How does a protein get a grip on a surface made of short alanines, a proline and a few greasy side chains, with positive charges along its edge? Small nonpolar groups offer little area to bury, while lysine and arginine are flexible and comfortable in water. That is the problem posed by a largely helical patch on a type VI secretion system OmpA/MotB family protein from Burkholderiaceae.

The target, which may be one domain of the full protein: MPAARRSTVTLRGDAMFQPGGASVQAAMNPLISKIAGEIVRVPGKVTVLGYTDNVPIRSRQFASNQALLEERAARVMQMLQAAGVPASRLEVAGKGDADPVGDNRTAQGRAQNRRVEIRVAQ

The starting binder, a nanobody of 116 residues: QVQLQESGGGLVQAGGSLRLSCVASGRLSSSNIMVWFRQAPGKERKFVAAILDGNTDYAESVKGRFTISRDNAKNTVHLQMNSLKPEDTAVYYCHSFNYITFEQYWGKGTQVTVSS

A model of the two together, with the target as the first chain:
């Protein structure tokens, strides 16, 4: 039985979004277009996962880290759909501070954890 | 390390054209998004255009007038600016972002002044 293939693209929050917000920076649109183009050439479910660090946010727009990361993931999913990925293939999930990739004790590690991942399961 | 150098700015009358160039002096890969930003006096730096691997995007205010292009062999990005308007007056900055490594680089900018 062949192993399921999964590809993951990581989008750092500080590169992808306006500070403290979920508005995607326009400079990232070509990346979204590139990813969408790659996705449409393969089968499988596409999951957009939102992650945060372990520090509560200070935002007037969002009541919690969970609210912010869910909106961020939704915005990325909406952009993938607008770029041609069928809605039937797309889903979002908020993972909170699960699965850290950086050390939450450092500012650099927390910045690595504030991210959106796009996973394609073939 | 990458250094970015913009050129091609200057003074031009409304309706005219300019071509900006940005030359990179280091290693850039196909994972580098190349971006033009601009900043008018007293205003925030704003997105103009971006290119990645043939994919492009533009600010609504410049669509149809500006064209971004990239010559990977020469490590150069261009911004062709046509039908220029006084509101296009700004310092134009070249920016490179590698979406794999998250490294970013900024040029020092080139002034574009459009007189009415």
């Amino acid at each position: 039985m062949p192993a399921a293939r999964r590809s993951t693209v990581t989008l750092r929050g500080d590169a992808m979004f306006q500070p403290g917000g979920a508005s995607v920076q326009a400079a990232m649109n070509p990346l979204i277009s590139k990813i969408a183009g790659e996705i449409v050439r393969v089968p499988g479910k596409v999951t957009v996962l939102g992650y945060t660090d372990n520090v509560p946010i200070r935002s007037r727009q969002f009541a919690s880290n969970q609210a912010l990361l869910e909106e961020r993931a939704a915005r990325v999913m909406q952009m993938l759909q607008a770029a041609g990925v069928p809605a039937s293939r797309l889903e979002v999930a908020g993972k909170g501070d699960a699965d850290p990739v950086g050390d939450n004790r450092t500012a650099q590690g927390r910045a690595q954890n504030r991210r959106v991942e796009i996973r394609v399961a073939q | 390390q990458v250094q970015l150098q913009e050129s091609g700015g200057g003074l031009v009358q409304a309706g005219g054209s300019l071509r900006l160039s940005c030359v990179a002096s280091g290693r850039l890969s196909s994972s580098n998004i190349m971006v033009w930003f601009r900043q008018a006096p007293g205003k925030e730096r704003k997105f103009v255009a971006a290119i990645l691997d043939g994919n492009t995007d533009y600010a609504e205010s410049v669509k149809g007038r500006f064209t971004i292009s990239r010559d990977n062999a020469k490590n150069t990005v261009h911004l062709q600016m046509n039908s220029l308007k006084p509101e296009d007056t700004a310092v134009y900055y070249c920016h490179s972002f590698n979406y794999i490594t998250f490294e970013q680089y900024w040029g020092k900018g080139t002034q574009v002044t459009v007189s009415s």

Residues are numbered sequentially along each chain, without an antibody numbering scheme. Every structure and outcome here comes from computation, and no affinity has been measured.

In the starting model, the binder's Ile33, Val35, Phe47, Ala50 and Leu52 cover the target from Ala26 to Leu31. The binder's CDR2 loop also reaches the target's Ser33 and Lys34, while CDR3 extends to Arg12 and Ala15. Each candidate is built from, and compared with, the template, meaning the leading design at that moment.

## Candidate 1: positions 33 and 50

Predicted binding, given Ile33Lys + Ala50Ile, drops sharply. In the template, Ile33 of CDR1 rests on the target's Met28 and Leu31, and Ala50 of CDR2 on its Ala27 and Pro30. The candidate cannot be placed reliably, so its new contacts are unknown. A charge against nonpolar residues and a branched side chain in a tight spot are both plausible causes.

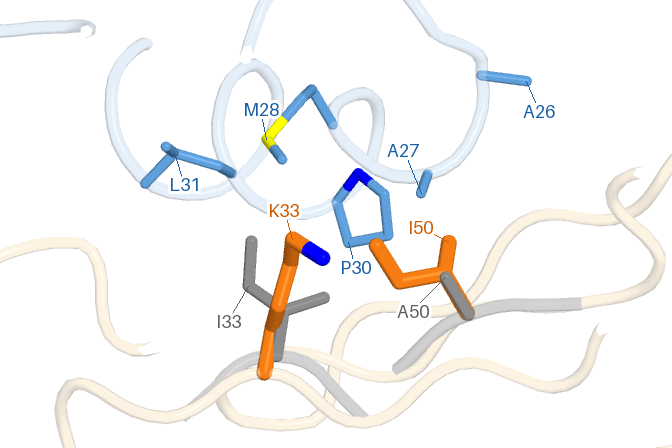
Ile33Lys + Ala50Ile overlaid on the template's pose near the target's Ala27, Met28, Pro30 and Leu31, with old side chains gray, new ones orange and target residues blue. Here and below, any dashes link polar atoms that lie close in one sampled model; the text counts only contacts that most of the models share.

## Candidate 2: positions 99 and 102

The computed effect of Tyr99Phe + Phe102Arg is a large decrease in binding. Both sit in CDR3, where Tyr99 touches the target's Leu31 and Lys34, and Phe102 its Arg12. No dependable complex emerges. The new arginine may be repelled by the target's own, but the loss of the tyrosine hydroxyl could also matter.

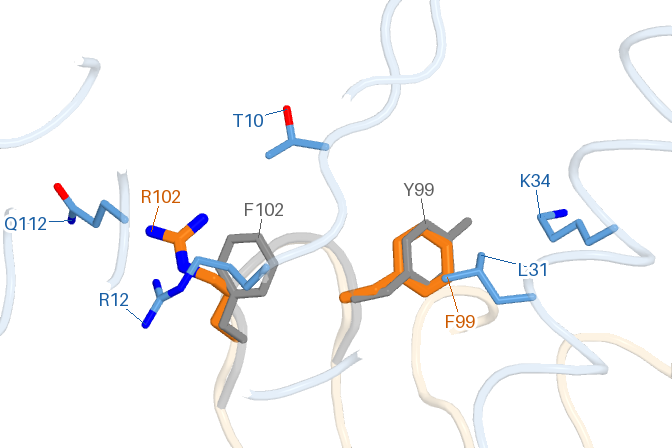
Tyr99Phe + Phe102Arg overlaid on the template's pose near the target's Arg12, Leu31 and Lys34.

## Candidate 3: position 50

If the binder takes on Ala50Lys, its engagement is expected to be severely impaired. This change alone leaves the model without a convincing arrangement. Alanine's methyl group lies against the target's Ala27 and Pro30, which probably offer neither room for a lysine nor a partner for its charge.

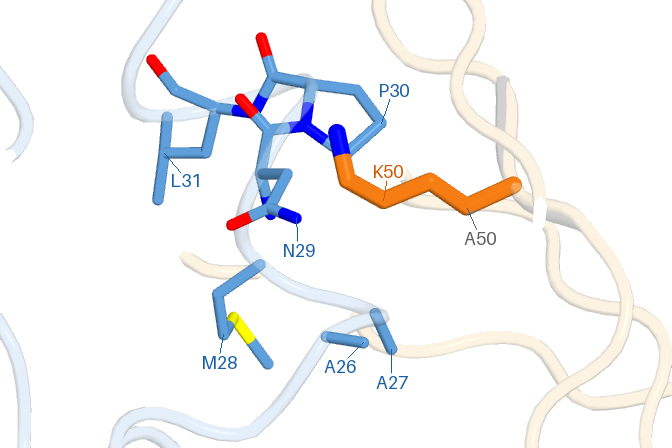
Ala50Lys overlaid on the template's pose near the target's Ala27 and Pro30.

## Candidate 4: position 102

With Phe102Leu, predicted binding falls steeply, and the binder's placement becomes uncertain. An aromatic ring can lie flat against an arginine such as the target's Arg12, which leucine cannot imitate. That may matter in this template, although the contact alone does not establish the cause.

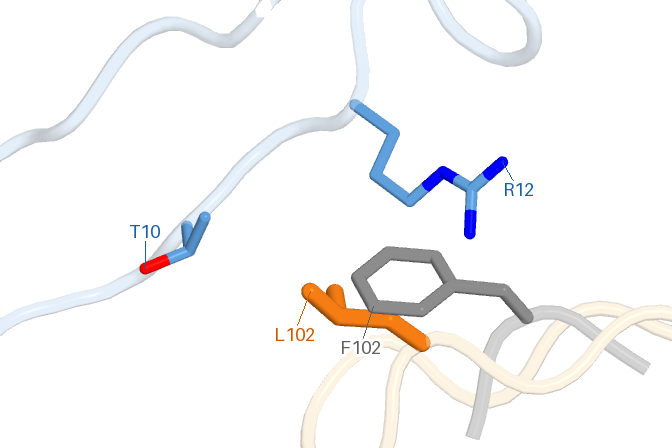
Phe102Leu beside the target's Thr10 and Arg12.

## Candidate 5: position 55

The modelled result of Asn55Tyr is an increase in binding. This CDR2 position touches the target's Pro30, Ser33 and Lys34 both before and after. The gain may therefore come from better coverage of the same partners, since a broad ring suits both proline and the hydrocarbon stem of lysine. This candidate becomes the template.

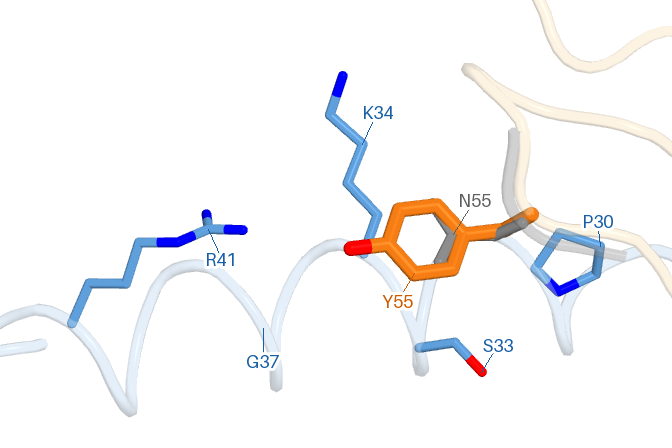
Asn55Tyr beside the target's Pro30, Ser33 and Lys34.

## Candidate 6: positions 30 and 50

Should the binder adopt Ser30Pro + Ala50Phe, its predicted engagement is greatly weakened. The binder's Ser30, in CDR1, has no lasting contact with the target, and the candidate yields no trustworthy pose. Phenylalanine may be too big to replace Ala50 against the target's Ala27 and Pro30, though proline could also distort CDR1.

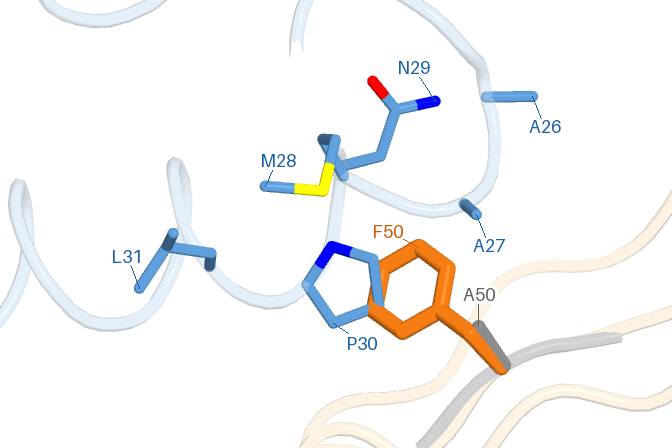
Ala50Phe overlaid on the template's pose near the target's Ala27 and Pro30.

## Candidate 7: position 55

Computed binding, given Tyr55Ser, drops a long way, and the model no longer settles on a complex. Serine probably cannot span the target's Pro30, Ser33 and Lys34 as the ring does. It is also shorter than the original asparagine, which does reach them.

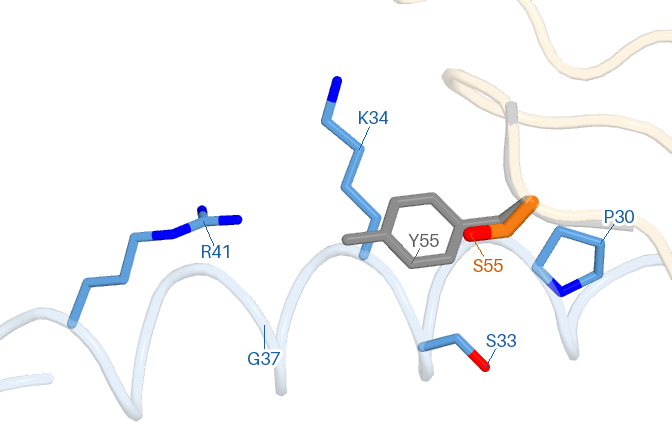
Tyr55Ser overlaid on the template's pose near the target's Pro30, Ser33 and Lys34.

## Candidate 8: position 52

For Leu52Glu, the prediction is a large loss of binding. Leu52 in CDR2 nestles among the target's Pro30, Leu31 and Lys34, whereas the glutamate version finds no reliable fit. An acid near lysine looks attractive, but burying it beside proline and leucine likely costs more than any charge pairing returns.

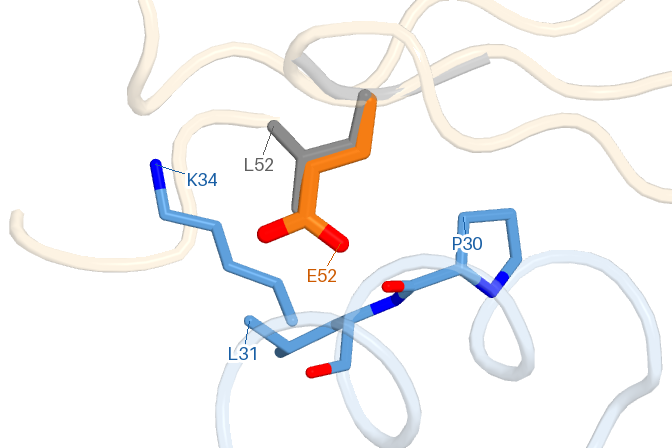
Leu52Glu overlaid on the template's pose near the target's Pro30, Leu31 and Lys34.

## Candidate 9: positions 33 and 55

If the binder takes on Ile33Leu + Tyr55Met, engagement is predicted to suffer badly. Leu33 keeps the target's Met28 but trades Leu31 for Pro30. Met55 holds on to the target's Ser33 and Lys34 while losing Pro30. The binder's Tyr99 regains a contact with Lys34 that the current template lacks, evidently without compensating. Both changes stay nonpolar, which suggests that shape matters, but their effects cannot be separated.

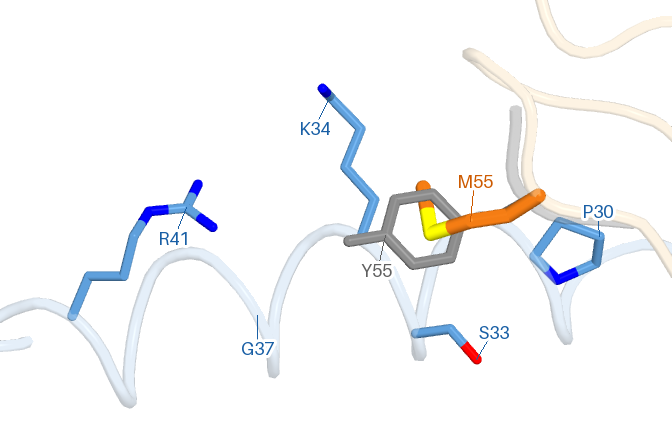
Tyr55Met beside the target's Pro30, Ser33 and Lys34.

## Candidate 10: positions 50 and 102

Predicted binding plunges with Ala50Leu + Phe102Trp, leaving no credible pose. In this template, Phe102 touches the target's Thr10 as well as Arg12, and tryptophan may not fit there. Leucine could equally crowd the target's Ala27 and Pro30, in line with the other enlargements of Ala50.

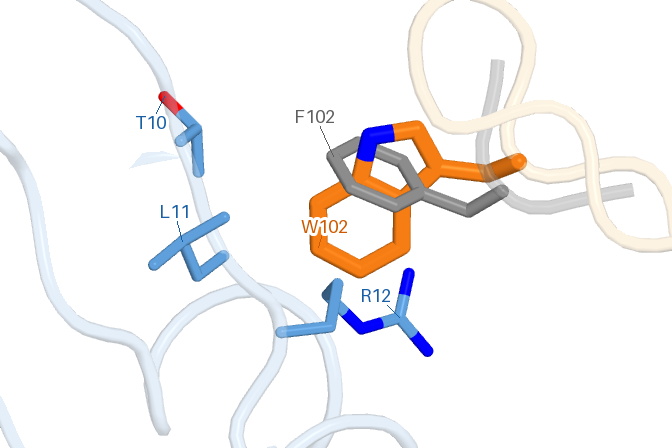
Phe102Trp overlaid on the template's pose near the target's Thr10, Leu11 and Arg12.

## Candidate 11: positions 53 and 102

The computed effect of Asp53Glu + Phe102Asn is stronger binding. Glu53 in CDR2 preserves the salt bridge to the target's Lys34 and, being a carbon longer, also lies against that residue. Asn102 gives up the target's Thr10 but stays on Arg12, so a ring is not indispensable there. The closer fit to the lysine is an appealing explanation, though neither change is tested alone. Both enter the template.

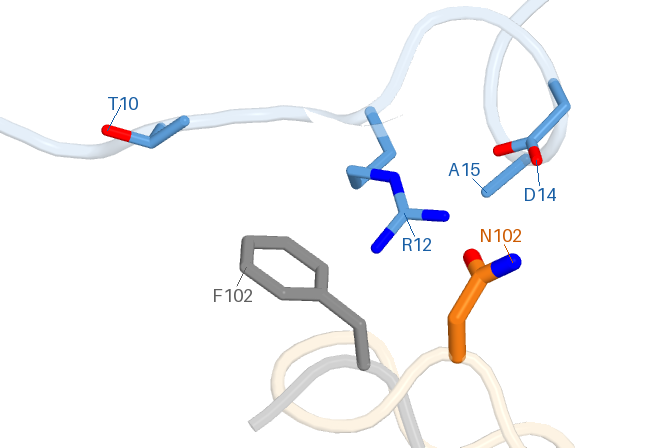
Phe102Asn beside the target's Thr10, Arg12, Asp14 and Ala15.

## Candidate 12: position 53

With Glu53Trp in place, the binder's engagement is expected to be impaired. Tryptophan still leans on the target's Lys34, but the salt bridge is gone. Nonpolar contact apparently does not replace the charge pairing at this position.

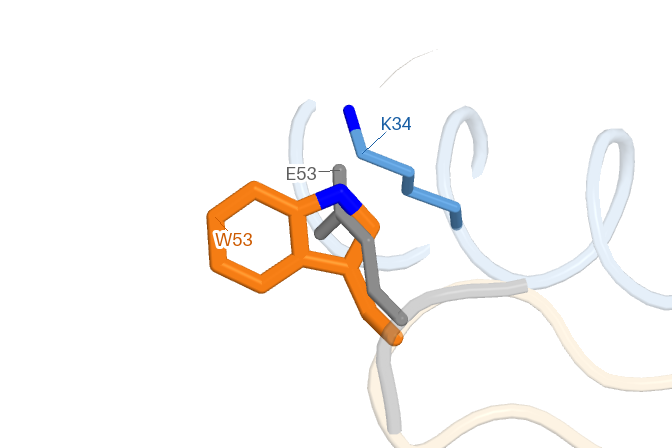
Glu53Trp beside the target's Lys34.

## Candidate 13: positions 33 and 99

Modelled binding, given Ile33Val + Tyr99Leu, drops heavily. In this template Ile33 rests on the target's Met28, but the shorter valine loses it and only grazes Ala27. Leu99 touches the target's Leu31, as the tyrosine does. The lost methionine contact is the visible suspect, although removing the ring may contribute.

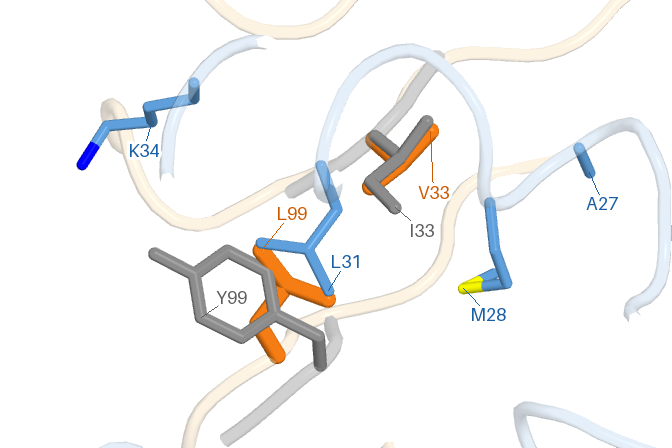
Ile33Val + Tyr99Leu beside the target's Ala27, Met28, Leu31 and Lys34.

## Candidate 14: positions 57 and 104

The predicted result of Asp57Asn + Gln104Ala is an increase in binding. Asp57 in CDR2 hydrogen-bonds to the target's Asn29, while Asn57 bonds instead to the backbone of its Ala26. Both sit against the target's Asn29 and Pro30. A neutral amide can donate a hydrogen bond and is easier to bury than an acid, which may explain the gain. Position 104 in CDR3 makes no persistent target contact in either form, but an indirect effect remains possible. The template takes both changes.

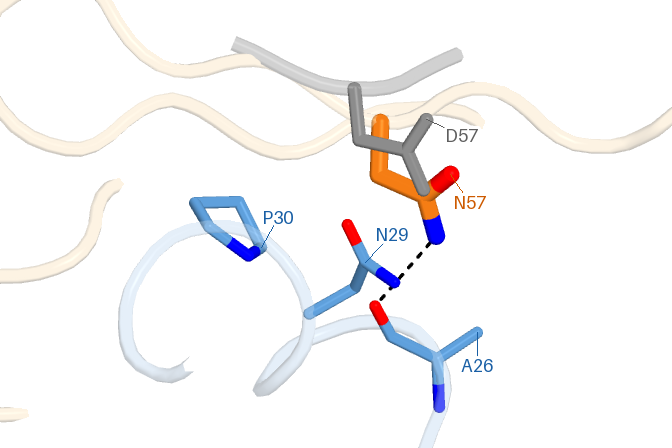
Asp57Asn beside the target's Ala26, Asn29 and Pro30.

## Candidate 15: position 102

If the binder takes on Asn102Leu, its predicted engagement is roughly preserved. Either side chain touches the target's Arg12, and the template keeps asparagine. Yet leucine at this position brings a steep predicted loss in candidate 4. The contacts do not explain the difference; perhaps the intervening changes make the binder less dependent on this spot.

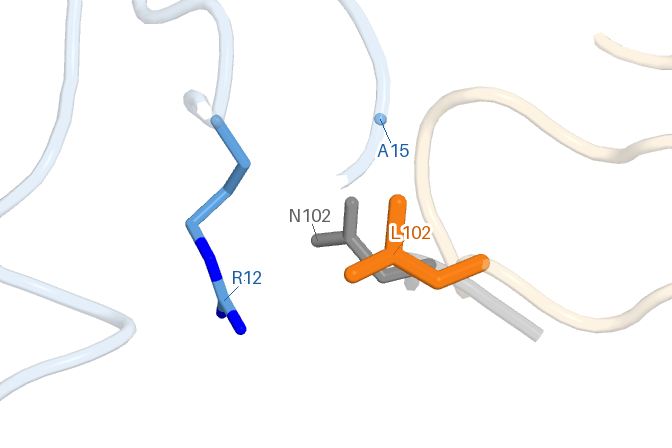
Asn102Leu beside the target's Arg12 and Ala15.

## Candidate 16: positions 50 and 52

Computed binding collapses with Ala50Glu + Leu52Phe, and no well-defined complex forms in the model. The original residues share the target's Pro30 and together cover its Ala27, Leu31 and Lys34. Adding both a charge and a ring probably overloads this mostly nonpolar stretch.

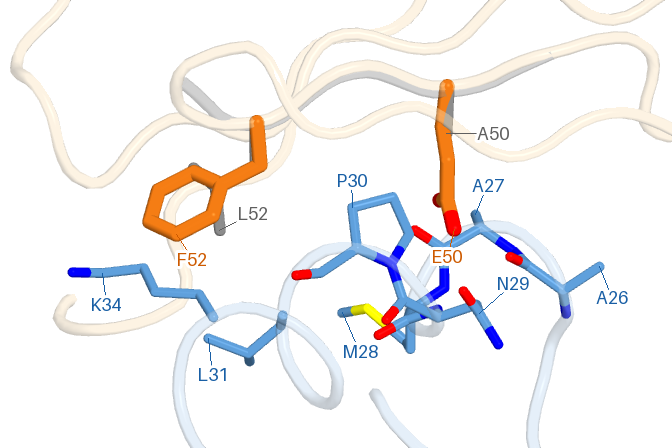
Ala50Glu + Leu52Phe overlaid on the template's pose near the target's Ala27, Pro30, Leu31 and Lys34.

## Candidate 17: positions 52 and 99

For Leu52Phe + Tyr99Asn, the modelled effect is a large decrease in binding. Phe52 retains the target's Pro30, Leu31 and Lys34, and Asn99 still meets Leu31, so the contacts do not account for the loss. The ring may fit less well than leucine, or a polar amide may cover the target's Leu31 poorly.

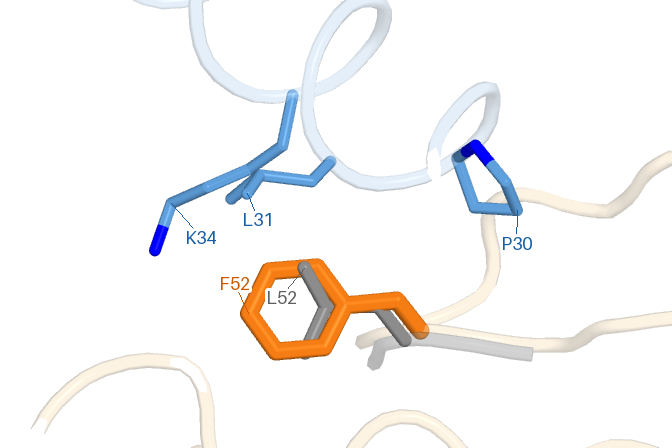
Leu52Phe beside the target's Pro30, Leu31 and Lys34.

## The resulting design

The best design overall is candidate 14, which carries Asp53Glu + Asn55Tyr + Asp57Asn + Phe102Asn + Gln104Ala. Its predicted binding is far better than that of the starting nanobody, and its interface is modelled with confidence.

Its sequence: QVQLQESGGGLVQAGGSLRLSCVASGRLSSSNIMVWFRQAPGKERKFVAAILEGYTNYAESVKGRFTISRDNAKNTVHLQMNSLKPEDTAVYYCHSFNYITNEAYWGKGTQVTVSS

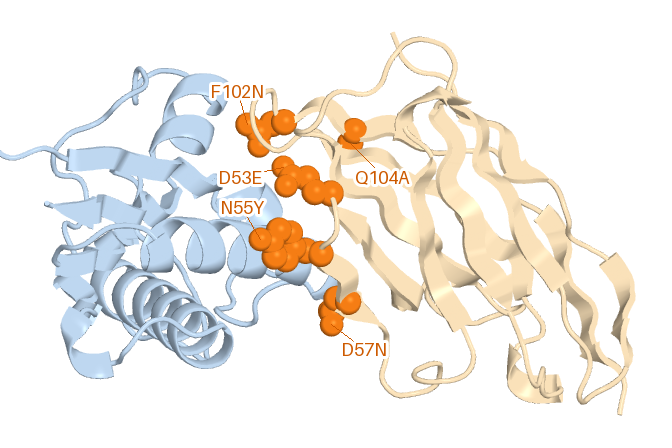
The whole final complex, with the target pale blue, the binder pale orange and side chains that differ from the start as orange spheres.

## What this target wants

The predictions favor a closely fitted nonpolar center. That means a tiny Ala50 against the target's Ala27 and Pro30, Leu52 among its Pro30, Leu31 and Lys34, Ile33 on its Met28, and Tyr99 on its Leu31. The binder's Val35, Phe47 and Phe97 complete this surface but are never varied.

Around that center, they favor CDR2 side chains matched to their partners: an aromatic Tyr55 across the target's Pro30, Ser33 and Lys34, an acid at 53 to pair with Lys34, and a neutral Asn57 bonding to the backbone of Ala26. The binder's position 102, beside the target's Arg12, depends on context, with asparagine and leucine about equal in the final background.

The predictions argue against lysine at binder position 50, glutamate at 52, serine at 55 and giving up the salt bridge at 53. Every candidate that enlarges Ala50 or replaces Ile33 or Tyr99 also fares far worse, although most carry a second change that may share the blame.